Researcher: A binder at this site faces exposed strands and helices that mix oily side chains with charged ones, and any polar group it buries needs a partner in place of water. The target is a bacterial PqqD family chaperone of lasso peptide biosynthesis, and the binder is a nanobody, numbered sequentially along its chain.

Target: MTRKLAIYQASNVVAVKDQVSSDLEGESVILHLKSGTYYGLNDVGASIWNLIQEPKKVSELREAILEEYEVEPEQCEREILELLQQLAAKELIEVKNEAVV

Starting nanobody: EVQLVESGGGVVQPGGSLRLSCAASGFTFSDYYMYWYRQAAGIERELIAAISTRGSAFYVDSVKGRFTISRDNSENTMYLQMNSLRAEDTGLYYCARAETPGGWFVDMFKAGSWGQGTLVTVSS

Modeller: All structures and shifts in binding here are computed, not measured. Each round changes binder residues in the parent, the best design so far, and the changes carry forward only if the variant ranks higher.

Researcher: What does W104N+M108I do in CDR3?

Modeller: The starting design has no reliable pose, so the old contacts are unknown. The variant ranks lower. It cannot be placed reliably either, leaving no structural explanation.

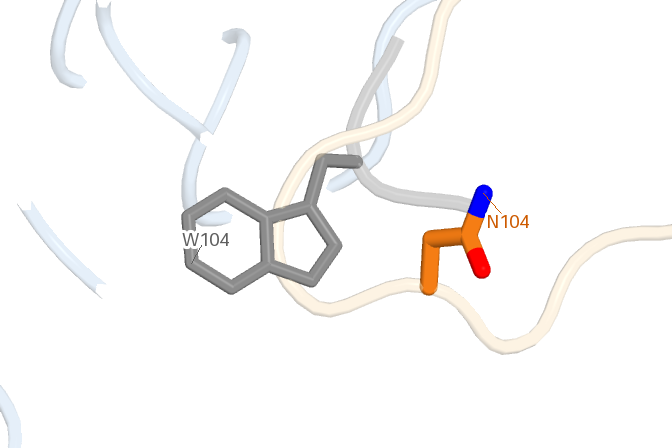
W104N with the old binder laid onto the new pose, old side chain gray and new orange, and no target residue (otherwise blue) near enough to draw. Dashes in these pictures mark polar contacts in a single prediction; only those that persist from model to model count as bonds in the text.

Researcher: And G102S+F109N, from the same uncertain start?

Modeller: Predicted binding is far stronger, and this becomes the parent. A pose emerges in which N109 rests against target T37 and Y38 and hydrogen-bonds to the Y38 backbone, while S102 makes no consistent contact. An amide plausibly suits this strand edge, though neither change is isolated.

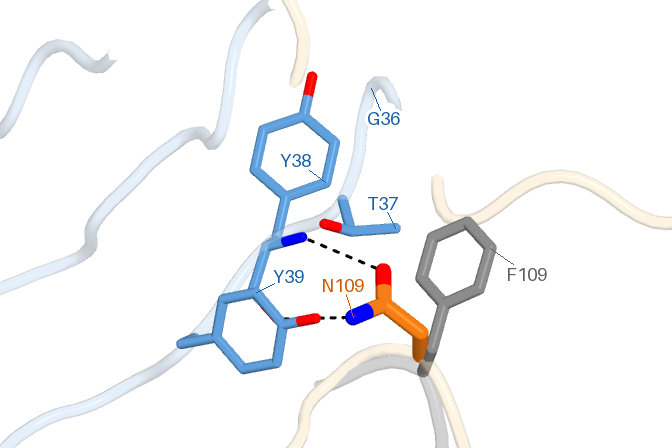
F109N beside target T37, Y38 and Y39.

Researcher: W104 pairs its backbone with target N42 and lies against helical V44, I48, E79, I80 and L83. F105 touches target Y39, L41, L83, Q86 and L87. What about W104L+F105L?

Modeller: It underperforms in silico. L104 keeps the backbone bond but loses target I48 and I80, while L105 loses Y39 and L87. The two leucines probably fill this largely nonpolar surface less completely.

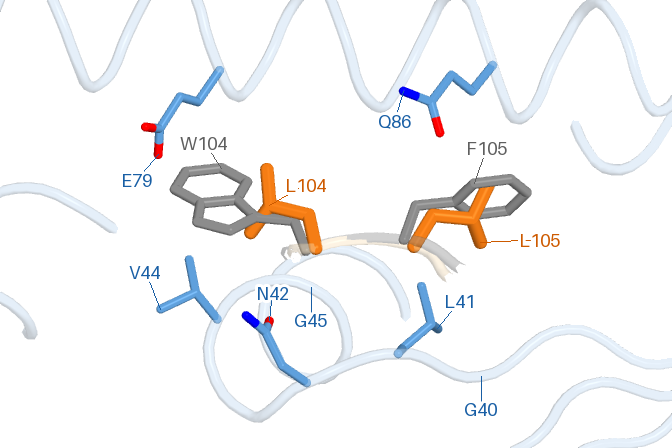
W104L+F105L near target L41, N42, V44, E79 and Q86.

Researcher: A57T+F105L pairs that same phenylalanine change with one in CDR2, where A57 only grazes target L24. How does it fare?

Modeller: It ranks lower. T57 still just brushes L24, and L105 loses target Y39. Either the reduced packing or the branched threonine could be responsible.

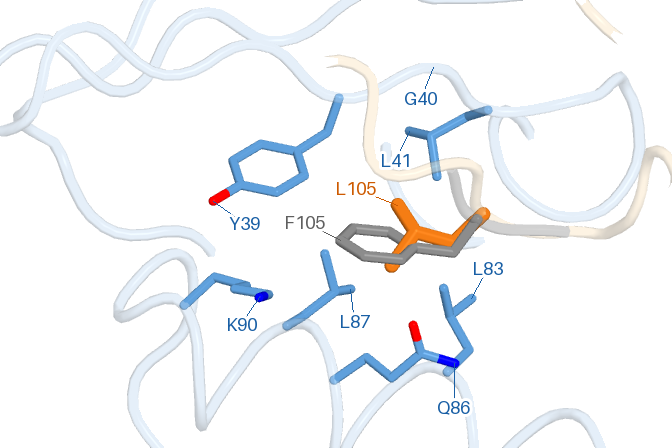
F105L among target Y39, L41, L83, Q86 and L87.

Researcher: N109 bonds to the target's Y38 backbone, and K110 sits near the like charge of target K90. What happens with N109D+K110N?

Modeller: Predicted binding is far weaker. D109 touches only target T37, N110 has no stable partner, and binder S56 loses its bond to target E27. Aspartate's side chain cannot donate a hydrogen bond, which may outweigh any relief of repulsion.

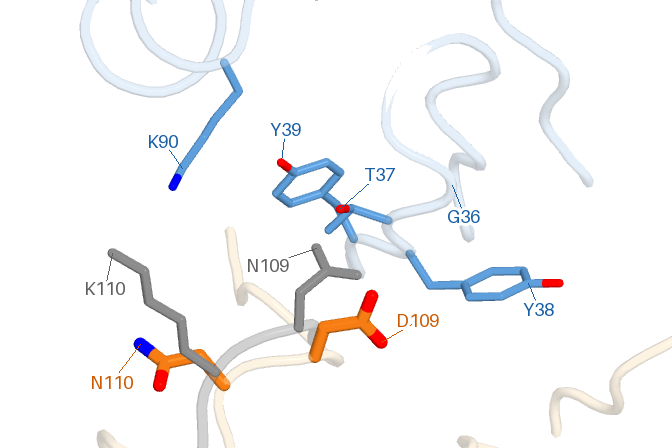
N109D+K110N with target T37, Y38 and K90.

Researcher: G103 bonds through its backbone to target N42, while D107 touches target Y39 and forms a salt bridge with K90. And G103N+D107N?

Modeller: The calculation strongly disfavors it. The N42 and Y39 contacts persist, but the salt bridge and the S56 bond to target E27 go, despite extra packing by binder F105 and V106. Losing the charge probably hurts, as may losing glycine's flexibility.

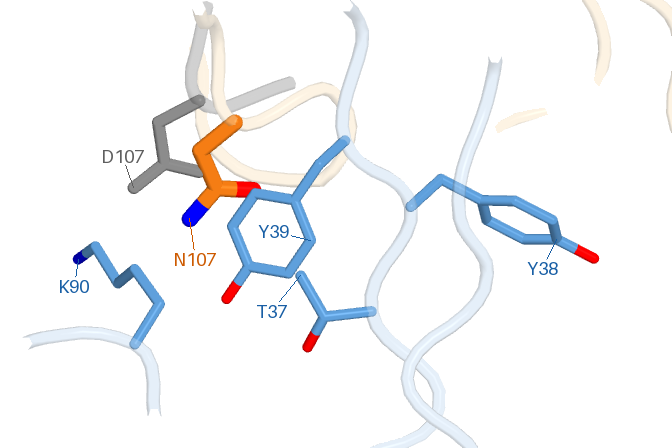
D107N near target Y39 and K90.

Researcher: What of F105A+N109V, replacing the ring between target strand and helix and the amide at target Y38?

Modeller: It ranks far lower, with no dependable pose. Alanine removes most of the packing surface and valine's side chain cannot hydrogen-bond, so two anchors probably fail together.

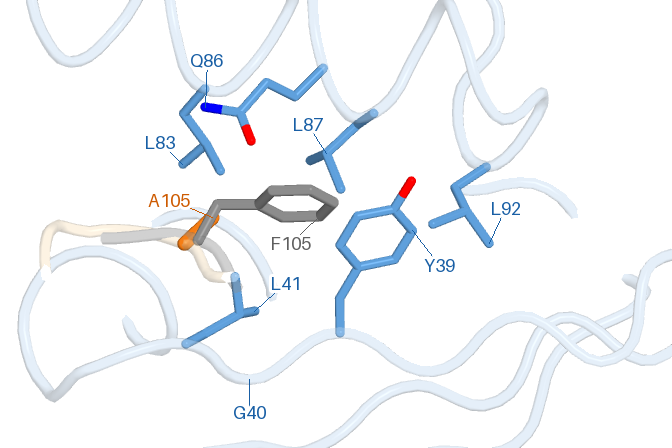
F105A with target Y39, L41, L83 and L87.

Researcher: W104S+F105L alters both aromatics that meet target L83. What is predicted?

Modeller: A much weaker binder. S104 only skims the target, without its N42 backbone bond, while L105 still packs. Binder Y33 gains contacts as S56, M108 and N109 lose some, suggesting that the interface shifts without the tryptophan.

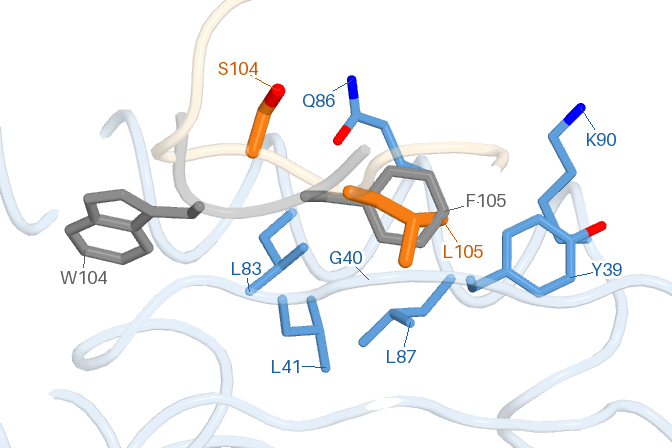
W104S+F105L near target Y39, L41, L83 and Q86.

Researcher: V106 pairs backbone to backbone with target G40, next to the F105 ring spanning target Y39 and L87. How does F105L+V106T do?

Modeller: It outperforms the parent in silico, and both changes carry forward. T106 keeps the G40 bond, and L105 touches just L41, L83 and Q86 on the target. These contacts do not explain the gain. Threonine may suit an exposed strand position, but it is not tested alone.

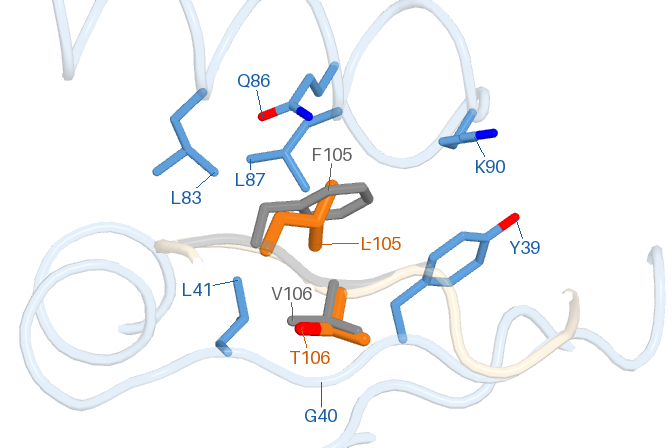
F105L+V106T with target G40, L41, L83 and Q86.

Researcher: F58 in CDR2 lies against target V29 and Y38, and N109 bonds to that tyrosine's backbone. What does F58A+N109Y give?

Modeller: Far weaker predicted binding, with no trustworthy placement. Removing one ring and adding another where an amide fits may disrupt both contacts with Y38.

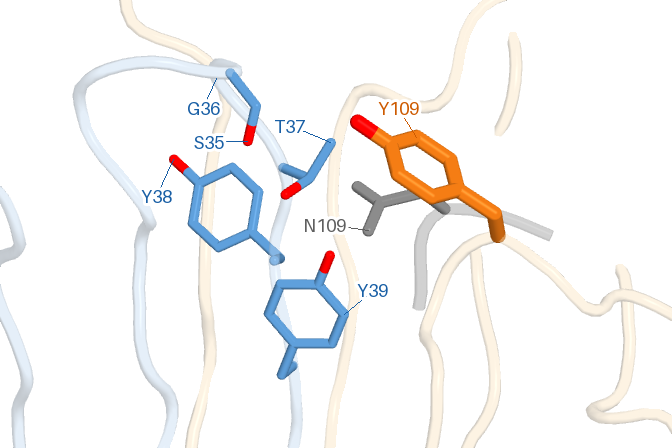
N109Y beside target T37, Y38 and Y39.

Researcher: And F58M+W104Y, changing that CDR2 ring and the tryptophan against the target's helices?

Modeller: It ranks far lower. M58 keeps target V29 but loses Y38, as does the packing of binder N109. Y104 gains a hydrogen bond to target E79 but loses I48 and I80. The polar bond apparently cannot repay the lost packing.

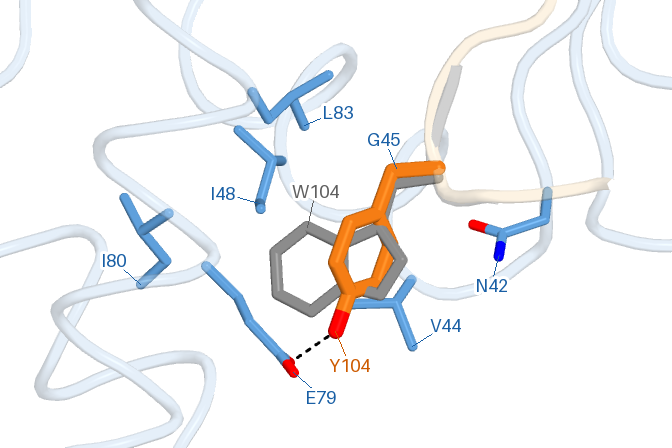
W104Y among target V44, I48, E79, I80 and L83.

Researcher: S56 in CDR2 hydrogen-bonds to target E27 and the L24 backbone, and G103 to target N42. What about S56R+G103V?

Modeller: The calculation disfavors it. V103 keeps its bond and R56 forms a salt bridge with target E25, but binder R54 loses its E27 salt bridge and E25 backbone bond. The arginines may compete for one acidic patch.

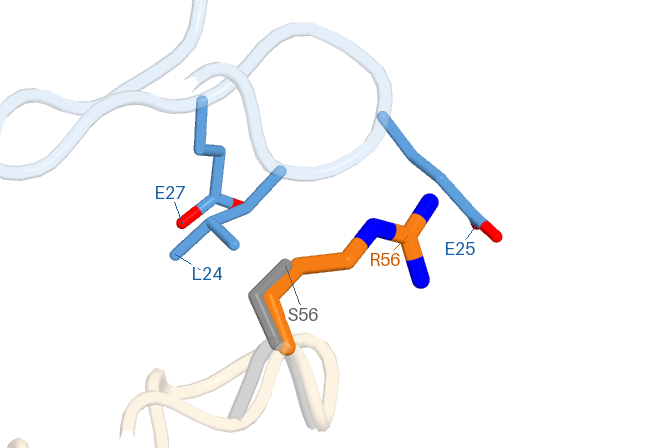
S56R with target L24, E25 and E27.

Researcher: W104R+T106I replaces the residues paired with target N42 and G40. How does it rank?

Modeller: Far lower, and the pose becomes uncertain. Arginine's charge probably suits the tryptophan's mostly oily surroundings poorly, even with target E79 nearby, though isoleucine may contribute.

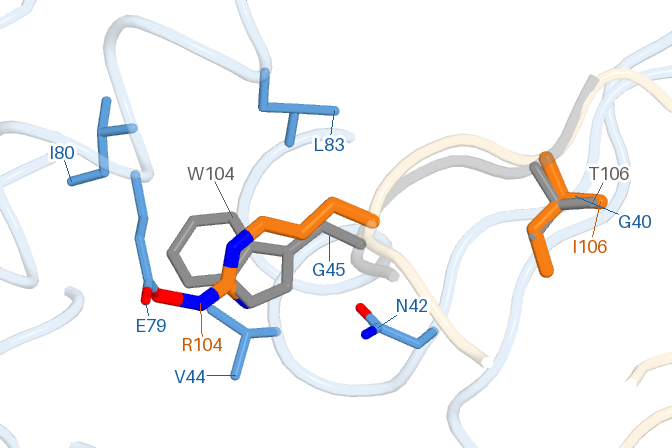
W104R+T106I near target G40, N42, V44 and E79.

Researcher: What does S56A+D107E do, given the serine's bonds to target L24 and E27 and the aspartate's bridge to target K90?

Modeller: It is expected to be a weaker binder. E107 keeps the bridge and adds target T37, but A56 hardly reaches its former partners, and binder R54 loses contacts too. The missing hydroxyl seems the likelier cause.

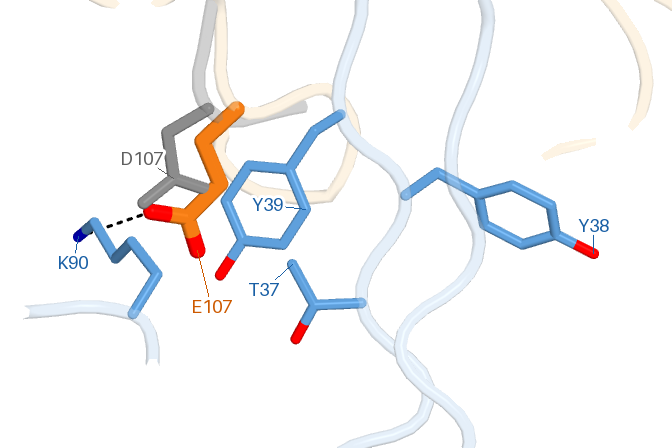
D107E beside target T37, Y39 and K90.

Researcher: F58 touches target V29 and Y38, and L105 touches target L41, L83 and Q86. And F58Y+L105P?

Modeller: It underperforms heavily in silico and has no settled pose. Proline may distort the binder's backbone between its bonds to target N42 and G40. The added hydroxyl's effect cannot be separated.

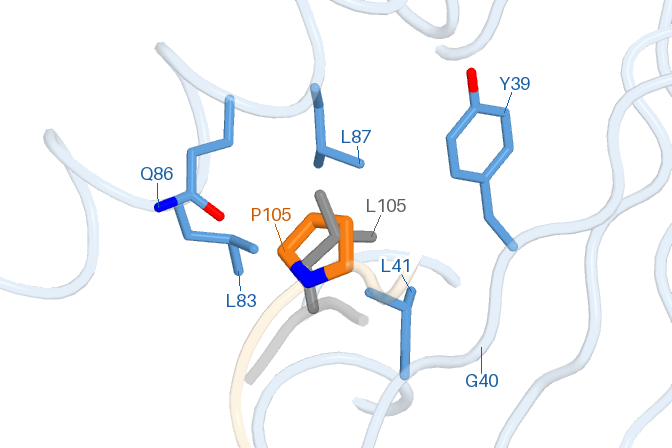
L105P with target G40, L41, L83 and Q86.

Researcher: M108 covers target V29, Y38, Y39 and G40 and pairs with the Y38 backbone, while S56 bonds to target L24 and E27. What about S56N+M108F?

Modeller: The calculation favors it, making it the parent. N56 keeps both bonds and adds packing against L24, and F108 keeps the methionine's partners. The amide's reach or the ring's rigidity could help, but neither can be credited alone.

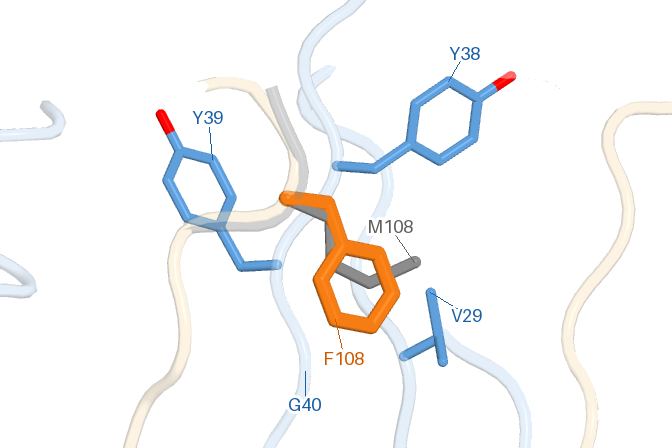
M108F against target V29, Y38, Y39 and G40.

Researcher: F58I+N109F replaces a ring and an amide that both touch target Y38. What follows?

Modeller: Predicted binding is much weaker, and no pose is convincing. Phenylalanine cannot supply the amide's hydrogen bond, and branched isoleucine may fit poorly where a flat ring lay.

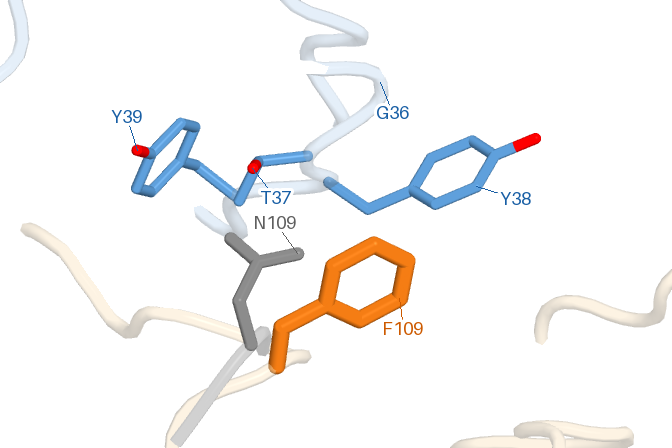
N109F near target T37, Y38 and Y39.

Researcher: And G103L+W104S, where both old residues bond to target N42 and the tryptophan meets the helices?

Modeller: It ranks far lower. Both N42 bonds survive, but the tryptophan's packing vanishes, and binder V60 and N109 each lose an interaction with target Y38. Backbone bonds alone appear insufficient here.

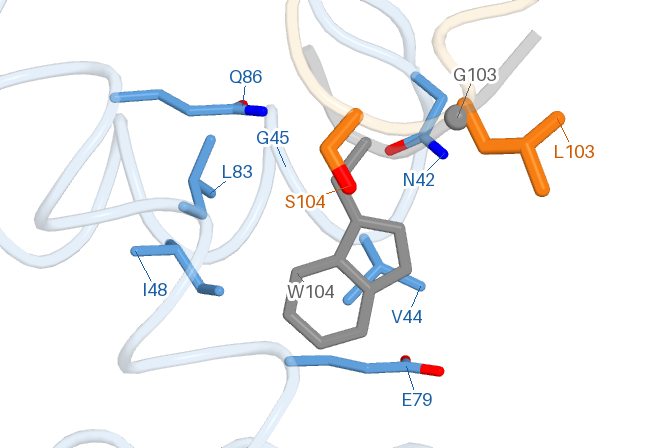
G103L+W104S with target N42, V44, I48, E79 and L83.

Researcher: Which design ranks highest overall?

Modeller: The one carrying S56N+G102S+F105L+V106T+M108F+N109 from the earlier F109N change. It has a confidently modelled interface and far stronger predicted binding than the start.

Its sequence: EVQLVESGGGVVQPGGSLRLSCAASGFTFSDYYMYWYRQAAGIERELIAAISTRGNAFYVDSVKGRFTISRDNSENTMYLQMNSLRAEDTGLYYCARAETPSGWLTDFNKAGSWGQGTLVTVSS

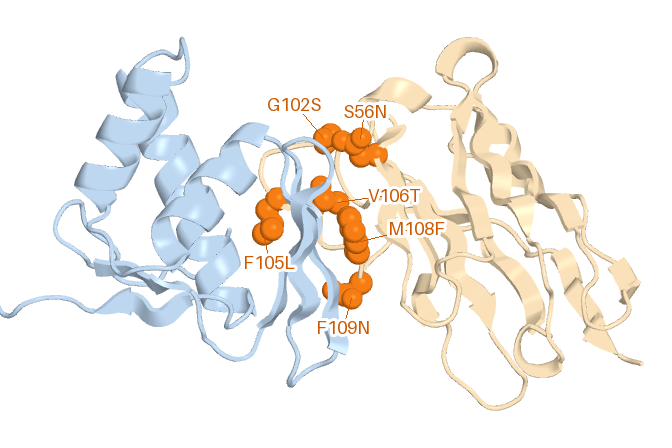
The whole complex, target pale blue and binder pale orange, with side chains that differ from the start as orange spheres.

Researcher: So what does this target want from a binder?

Modeller: The predictions favor a CDR3 that pairs its backbone with target Y38, G40 and N42 through binder positions 108, 106 and 104. They favor tryptophan at 104 against the helices, leucine or phenylalanine at 105, and a large nonpolar residue at 108. Leucine at 105 ranks higher only alongside threonine at 106. An acid at 107 meets target K90, and asparagine at 109 bonds to the Y38 backbone. In CDR2, they favor phenylalanine at 58 against target V29 and Y38, with R54 and a compact hydrogen-bonding residue at 56 engaging target E27.

Variants rank lower when they replace binder W104, F58, G103 or N109, neutralize 107, put alanine or proline at 105, or put arginine or alanine at 56. Since the changes come in pairs, each single-position preference remains an inference.